Designing a nanobody against 50S ribosomal protein L14e

The surface this nanobody covers on 50S ribosomal protein L14e consists of a short beta strand, a neighboring helix and their flanking loops. The strand offers backbone hydrogen bonds and nonpolar side chains, with a charged residue at either end.

Target: MMDVGRVCTKIAGRDAGKKCVITEIIDDKYVMVDGECRARRVNINHLEPLDLVLKVNKSMSKEDIISAMKEAGLKLKERKRNQKELKQNKK

Starting nanobody: QVQLQESGGGLVQPGGSLRLSCAASGLTSSKYDMGWFRQAPGKEREFVAMISSSGDRTDYADSVKGRFTISRDNGKNTVYLQMDSLKPEDTAVYYCAAARPYVVGSPNEKYISSWGQGTQVTVSS

Predicted complex (target, then binder):
Amino acid sequence: MMDVGRVCTKIAGRDAGKKCVITEIIDDKYVMVDGECRARRVNINHLEPLDLVLKVNKSMSKEDIISAMKEAGLKLKERKRNQKELKQNKK
Amino acid sequence: QVQLQESGGGLVQPGGSLRLSCAASGLTSSKYDMGWFRQAPGKEREFVAMISSSGDRTDYADSVKGRFTISRDNGKNTVYLQMDSLKPEDTAVYYCAAARPYVVGSPNEKYISSWGQGTQVTVSS
């Protein structure tokens, strides 16, 4: 079920695997999303819905949406610098 | 620290009624969707009912629709479950639950942030 606040995973493309939230229903084929992915219009067939709905809306910023996702317990992808590599570059 | 405390459980005959209460402390209950789950001996805990933070939306498991009514009084930080027409199959420990911040309440326990300690309801002749 695709509804406003639905958490989804992008299925394919360069954003595949990233989590996003539906912010607006456009029609029976397209929705607006935001989250780890770029805020954009997406075909619902490119989204895998999760069994999680958040209290978000289209007026929220990406930062607010990401914060809501993290507070709800979602683990979002994040790259961290490898401390071992930093020590190896020291001369 | 969020704490939920259930009360109102007990022993009742089939066809009888009970009203469960869940008092919240350490949170403003009006910020959270809240609900009730139950666990019978030897079974997995199952969803019973939920009510939205404002009280304008409710949802029920099919097995209790028409017999149970969830409500809330946000001025008292309390959620209620009125249980009518009780059956032996309703025998279980009933748990109050609060959803995680920003989460619309759902049957999925993964997104519950706080649980009560449980209150026993026994429906028996």
């Amino acid at each position: 079920m695709m509804d406003v606040g639905r958490v989804c995973t992008k299925i394919a493309g360069r954003d595949a695997g990233k989590k996003c939230v539906i912010t607006e229903i456009i029609d029976d084929k397209y929705v607006m999303v935001d989250g780890e992915c770029r805020a954009r219009r997406v075909n619902i067939n490119h989204l895998e819905p999760l069994d999680l709905v958040l209290k978000v809306n289209k007026s929220m910023s990406k930062e607010d949406i990401i914060s809501a996702m993290k507070e709800a317990g979602l683990k979002l992808k994040e790259r961290k610098r490898n401390q071992k590599e930093l020590k190896q570059n020291k001369k | 620290q969020v704490q939920l405390q259930e009360s109102g459980g007990g022993l009742v005959q089939p066809g009888g009624s009970l009203r469960l209460s869940c008092a919240a402390s350490g949170l403003t209950s009006s910020k959270y969707d809240m609900g009730w789950f139950r666990q019978a001996p030897g079974k997995e805990r199952e969803f019973v009912a939920m009510i939205s933070s404002s009280g304008d939306r409710t949802d029920y498991a099919d097995s209790v629709k028409g017999r149970f009514t969830i409500s809330r009084d946000n001025g008292k930080n309390t959620v209620y479950l009125q249980m009518d027409s009780l059956k032996p199959e309703d025998t279980a420990v009933y748990y109050c639950a609060a959803a995680r911040p920003y989460v619309v309440g759902s049957p999925n326990e993964k997104y519950i942030s706080s649980w009560g300690q449980g209150t026993q309801v026994t429906v028996s002749s």

Residues are numbered sequentially along each chain, without an antibody numbering scheme. All structures and effects on binding here are computed, and none is measured.

At the start, the binder's third complementarity-determining loop, CDR3, supplies most contacts. Its Tyr102 and Val104 make backbone hydrogen bonds with target Lys55 and Val53, while Asp33 in CDR1 and Ser53 in CDR2 also engage Lys55. Each mutant is compared with its parent, the best design so far. Substitutions are always in the binder.

1. Asparagine in place of Ser53, with serine in place of Pro107, is predicted to improve binding. Asn53 keeps the serine's hydrogen bond to target Lys55, and neither residue at CDR3 position 107 touches the target steadily. The contacts do not explain the gain. This mutant becomes the parent.

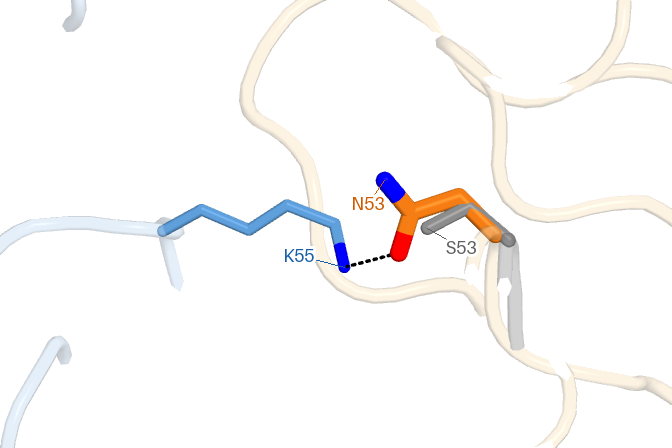
Asparagine in place of Ser53 near target Lys55, with the old side chain gray, the new one orange and target residues blue. These views use one predicted model apiece and draw its polar contacts as dashes; the description keeps to bonds found in a majority of the models.

2. Glutamine in place of Asp33, asparagine in place of Tyr102 and glycine in place of Asn108 are predicted to make a far poorer binder. No reliable complex emerges. In the parent, Asp33 forms a salt bridge with target Lys55, Tyr102 rests against helix residues Ala68 and Glu71, and Asn108 hydrogen-bonds to Asp51. Any of these losses could matter.

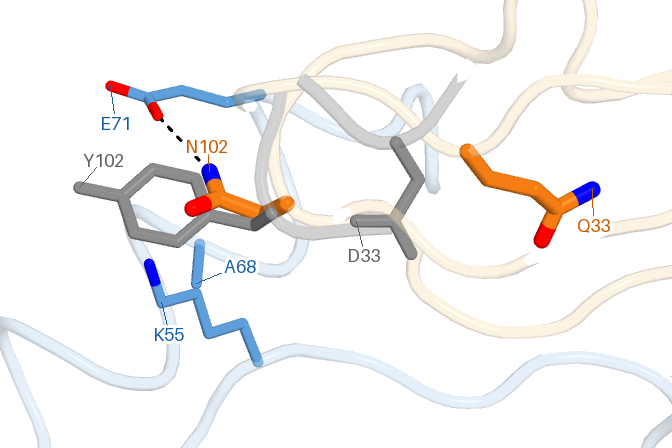
Asparagine in place of Tyr102 and glutamine in place of Asp33, with target Lys55, Ala68 and Glu71.

3. What tryptophan in place of Tyr102 and leucine in place of Asn108 do is sharply reduce predicted binding. The binder's placement becomes uncertain. Leucine's side chain cannot hydrogen-bond to target Asp51, and the larger ring may fit poorly against the helix.

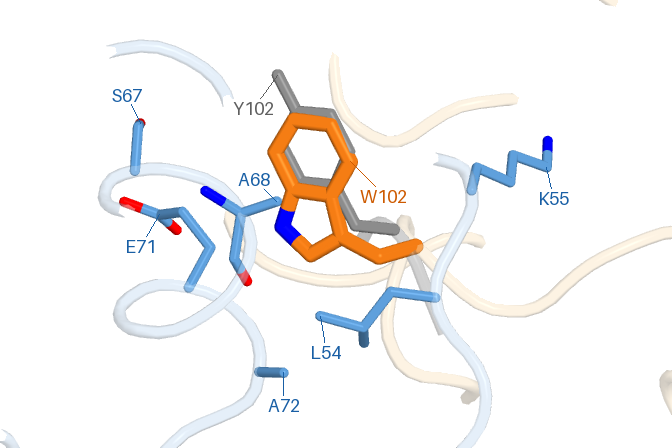
Tryptophan in place of Tyr102, with target Lys55, Ala68, Glu71 and Ala72.

4. Alanine in place of Pro101, phenylalanine in place of Tyr102 and glycine in place of Asn108 strongly disfavor modelled binding. No dependable arrangement is found. Phenylalanine removes only a hydroxyl, but replacing proline and introducing glycine could both loosen CDR3. The three effects cannot be separated.

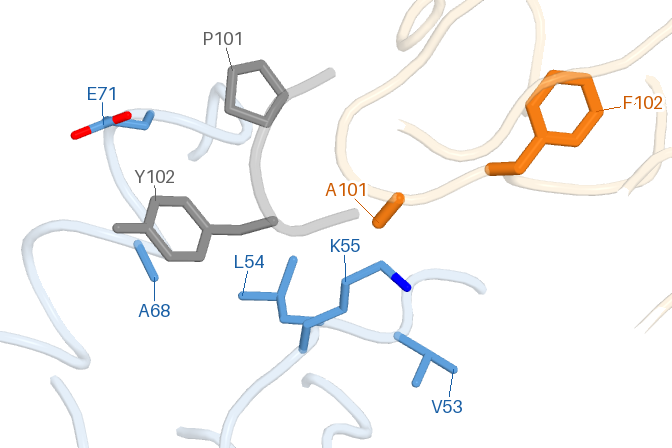
Phenylalanine in place of Tyr102 and alanine in place of Pro101, laid onto the parent's pose beside target Lys55, Ala68 and Glu71.

5. The mutant with lysine in place of Asp33, tryptophan in place of Tyr102 and glycine in place of Asn108 is expected to lose much affinity. Its position on the target is unresolved. A positive charge replaces the salt-bridge partner of target Lys55 and could repel it, while the side chain that bonded to Asp51 disappears.

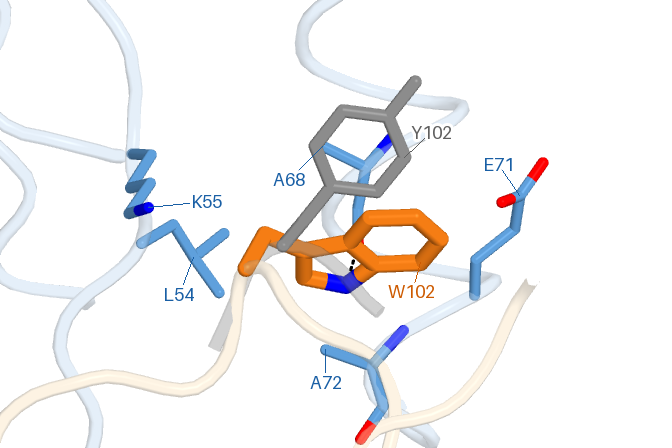
Tryptophan in place of Tyr102, with target Leu54, Lys55, Ala68 and Glu71.

6. Lysine in place of Arg100, aspartate in place of Tyr102 and methionine in place of Tyr111 greatly weaken predicted binding. The complex is too uncertain to read. In the parent, Arg100 hydrogen-bonds to the backbone of target Ala72, and Tyr111 covers Leu52. Two rings are lost, and Asp102 could put negative charge beside target Glu71.

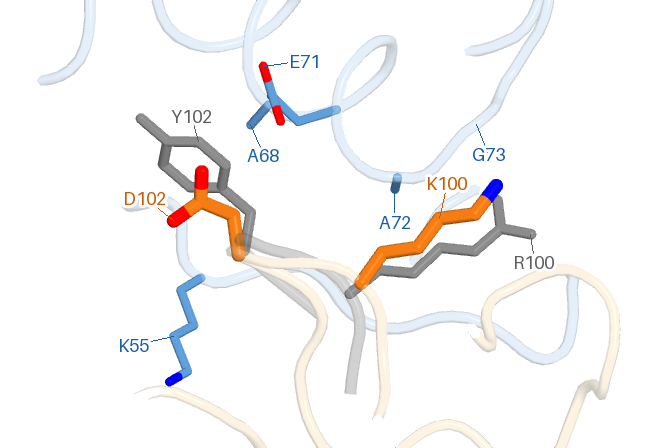
Aspartate in place of Tyr102 and lysine in place of Arg100, with target Ala68, Glu71 and Ala72.

7. Against the parent, methionine in place of Val104 is predicted to give a poorer binder. The backbone bond to target Val53 survives, but the side chain trades contact with Leu54 for Lys55, and binder Arg57 comes near that like-charged lysine. Valine's branching at the beta carbon favors an extended backbone, so it may suit this strand pairing better than flexible methionine.

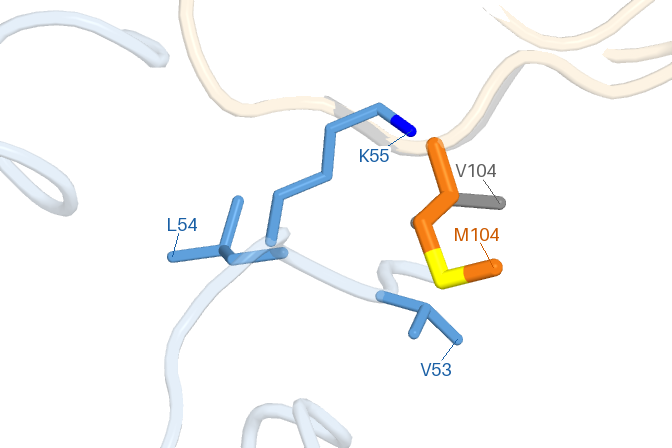
Methionine in place of Val104, with target Val53, Leu54 and Lys55.

8. Serine in place of Asp33, asparagine in place of Arg100 and phenylalanine in place of Tyr102 together boost predicted binding. Asn100 keeps the bond to target Ala72, and Phe102 keeps tyrosine's contacts, so the hydroxyl appears dispensable. Target Lys55 loses its bonds to binder positions 33 and 53. Meanwhile, Arg57 in CDR2 gains a salt bridge with target Asp3 and touches Val53, although it nears the positive Arg6. The new bridge may offset the losses, but no single substitution can be credited. This mutant becomes the parent.

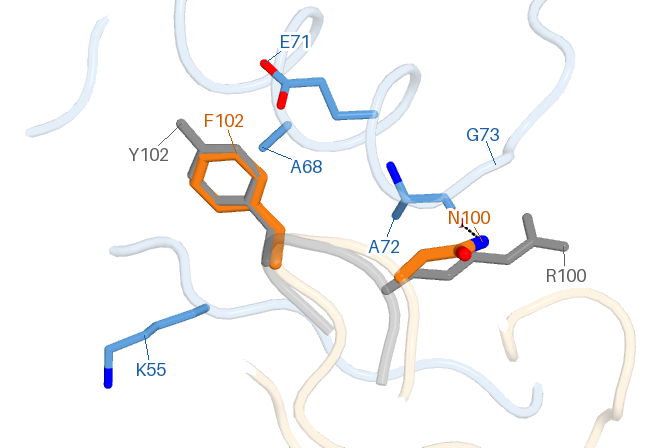
Phenylalanine in place of Tyr102 and asparagine in place of Arg100, with target Lys55, Ala68, Glu71 and Ala72.

9. Tyrosine in place of Val104, arginine in place of Ser107 and asparagine in place of Tyr111 heavily disfavor binding in the prediction. No trustworthy binding mode remains. In this parent, Ser107 hydrogen-bonds to target Asp51, and Tyr111 lies against Leu52 and Leu74. The larger residues may crowd the strand, while asparagine offers little cover for the leucines.

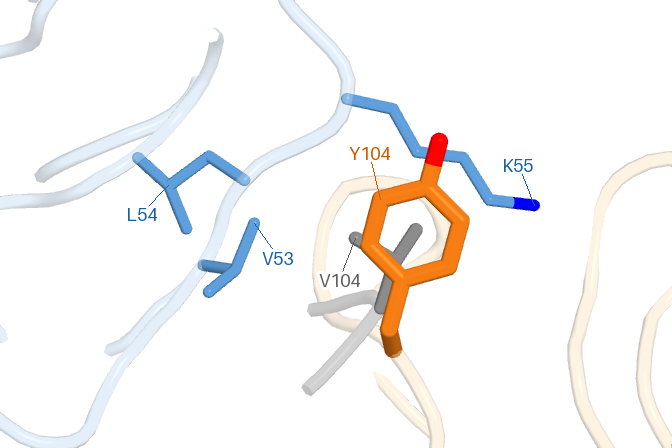
Tyrosine in place of Val104, with target Val53, Leu54 and Lys55.

10. The mutant with asparagine in place of Pro101 is expected to lose a great deal of affinity. This change alone leaves the docking uncertain, although proline only grazes target Glu71 and Ala72. Its ring probably holds CDR3 in shape, which would also fit the result with alanine in mutant 4.

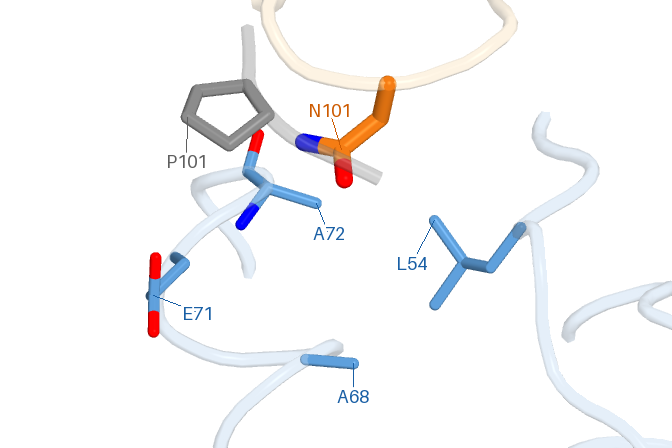
Asparagine in place of Pro101, laid onto the parent's pose beside target Ala68, Glu71 and Ala72.

11. What serine in place of Gly105 does to predicted binding is improve it. Both residues make a backbone hydrogen bond with target Val53. Binder Arg57 moves away from target Arg6 and Val53 and gains a hydrogen bond to the backbone of Val4. Serine, being less flexible than glycine, may steady the strand pairing. This mutant becomes the parent.

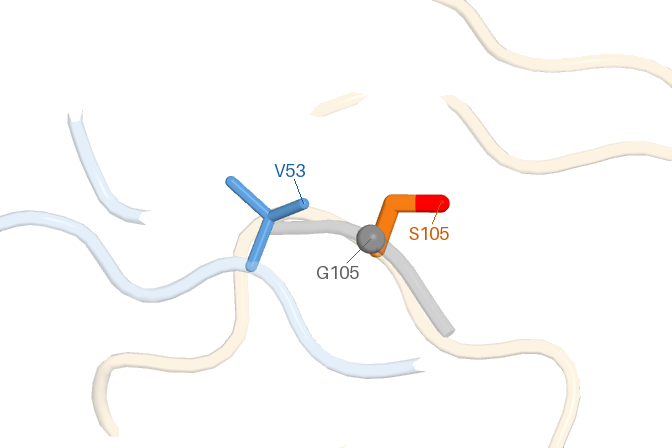
Serine in place of Gly105, with target Val53.

12. Leucine in place of Asn100, glycine in place of Phe102 and serine in place of Val104 are predicted to leave a much poorer binder. The backbone bonds to the target strand persist, and Ser104 touches the same residues as valine. However, Leu100 loses the hydrogen bond to target Ala72, Gly102 leaves Ala68 and Glu71 uncovered, and binder Arg57 slips from Val4 back toward Arg6. Backbone pairing alone seems insufficient.

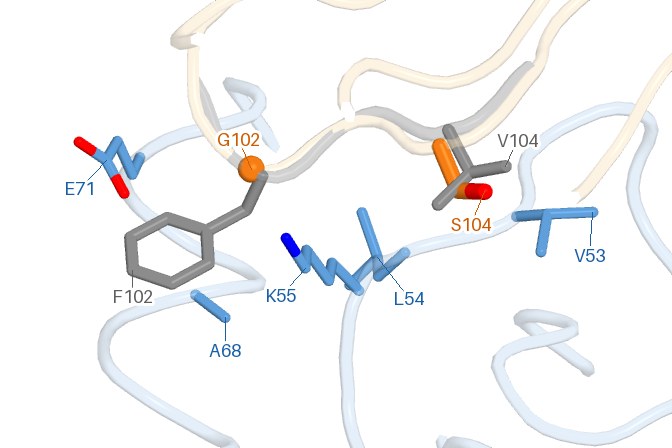
Serine in place of Val104 and glycine in place of Phe102, with target Val53, Lys55, Ala68 and Glu71.

13. Proline in place of Phe102, serine in place of Val103 and asparagine in place of Ser106 cut modelled binding severely. The binder cannot be placed with assurance. Proline lacks the backbone NH that strand pairing can use, and serine is a polar replacement for a valine touching target Leu52 and Ala72. Ser106's bond to the backbone of Asp51 may also suffer.

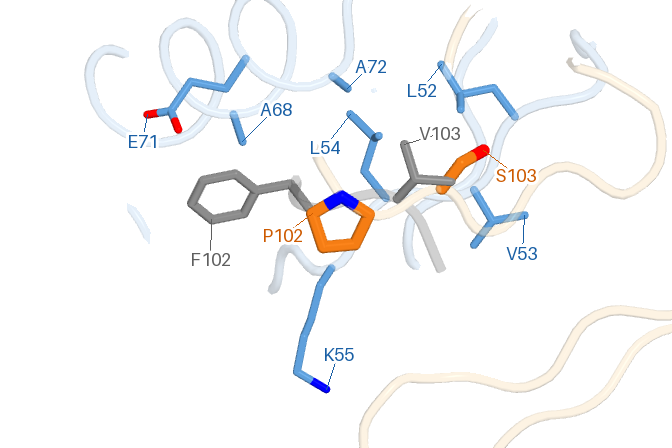
Proline in place of Phe102 and serine in place of Val103, laid onto the parent's pose beside target Leu52, Lys55, Ala68 and Ala72.

14. Isoleucine in place of Val104, with arginine in place of Lys110, has an essentially neutral influence on predicted binding. Isoleucine, also beta-branched, keeps all of valine's contacts. Lys110 only brushes target Gly73, while Arg110 lies near the like-charged Lys75. The parent stays.

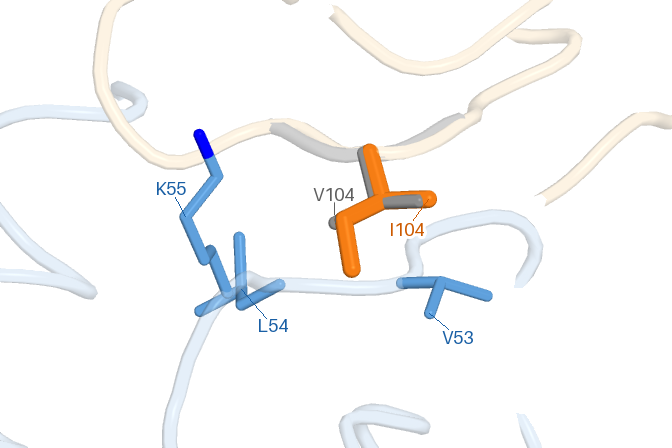
Isoleucine in place of Val104, with target Val53, Leu54 and Lys55.

15. The mutant with isoleucine in place of Val104 and aspartate in place of Ser107 is expected to lose affinity. Isoleucine again preserves the contacts, which points to Asp107 as the likely cause. It exchanges a hydrogen bond to target Asp51 for a close approach between two negative charges.

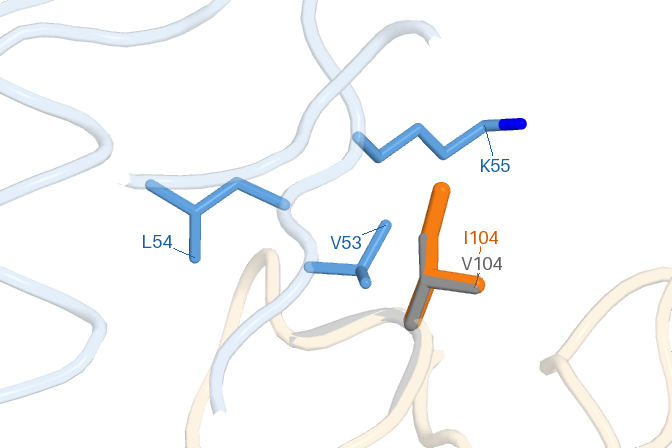
Isoleucine in place of Val104, beside target Val53, Leu54 and Lys55.

16. Tryptophan in place of Phe102, isoleucine in place of Val103 and leucine in place of Tyr111 drastically reduce predicted binding. No convincing complex results. Two larger side chains may overfill the space between the target's strand and helix, while the ring covering its Leu52, Gly73 and Leu74 is lost.

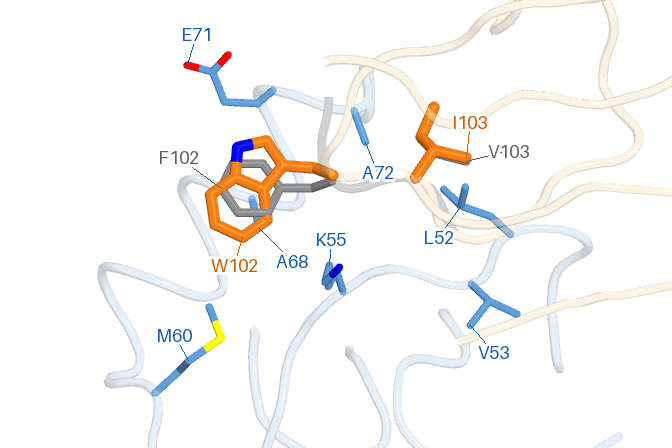
Tryptophan in place of Phe102 and isoleucine in place of Val103, with target Leu52, Ala68, Glu71 and Ala72.

The best design is mutant 11, which carries Ser33, Asn53, Asn100, Phe102, Ser105 and Ser107. It is predicted to bind far better than the starting nanobody, with a confidently modelled interface.

Final nanobody: QVQLQESGGGLVQPGGSLRLSCAASGLTSSKYSMGWFRQAPGKEREFVAMISNSGDRTDYADSVKGRFTISRDNGKNTVYLQMDSLKPEDTAVYYCAAANPFVVSSSNEKYISSWGQGTQVTVSS

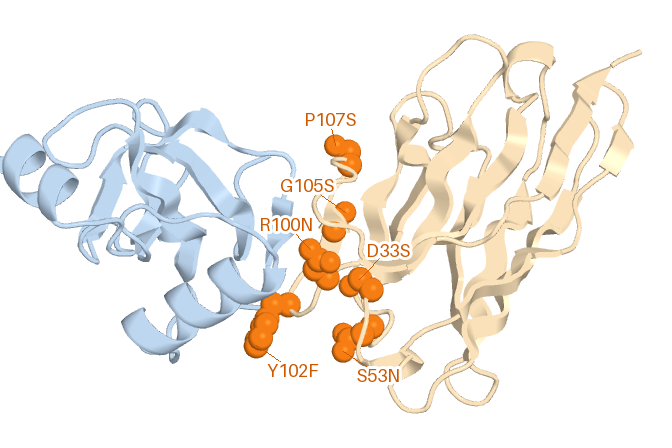
The whole final complex, with the target pale blue, the binder pale orange and side chains that differ from the start as orange spheres.

The predictions favor a CDR3 that pairs with the target's backbone at Val53 and Lys55 through binder positions 102, 104 and 105. They favor phenylalanine or tyrosine at 102 against the helix, valine or isoleucine at 104, and serine at 105, with Pro101 apparently shaping the loop. Val103 and Tyr111 cover target Leu52, though neither is tested alone. Polar contacts line the edges: binder Asn100 to target Ala72, Ser106 and Ser107 to Asp51, and Arg57 to Asp3 and Val4. A salt bridge to target Lys55 appears optional.

The predictions argue against replacing Pro101, putting methionine at 104 or placing negative charge beside target Asp51. Tryptophan or a nonaromatic residue at 102, and replacements of Asn108 or Tyr111, also accompany large predicted losses, though always alongside other substitutions.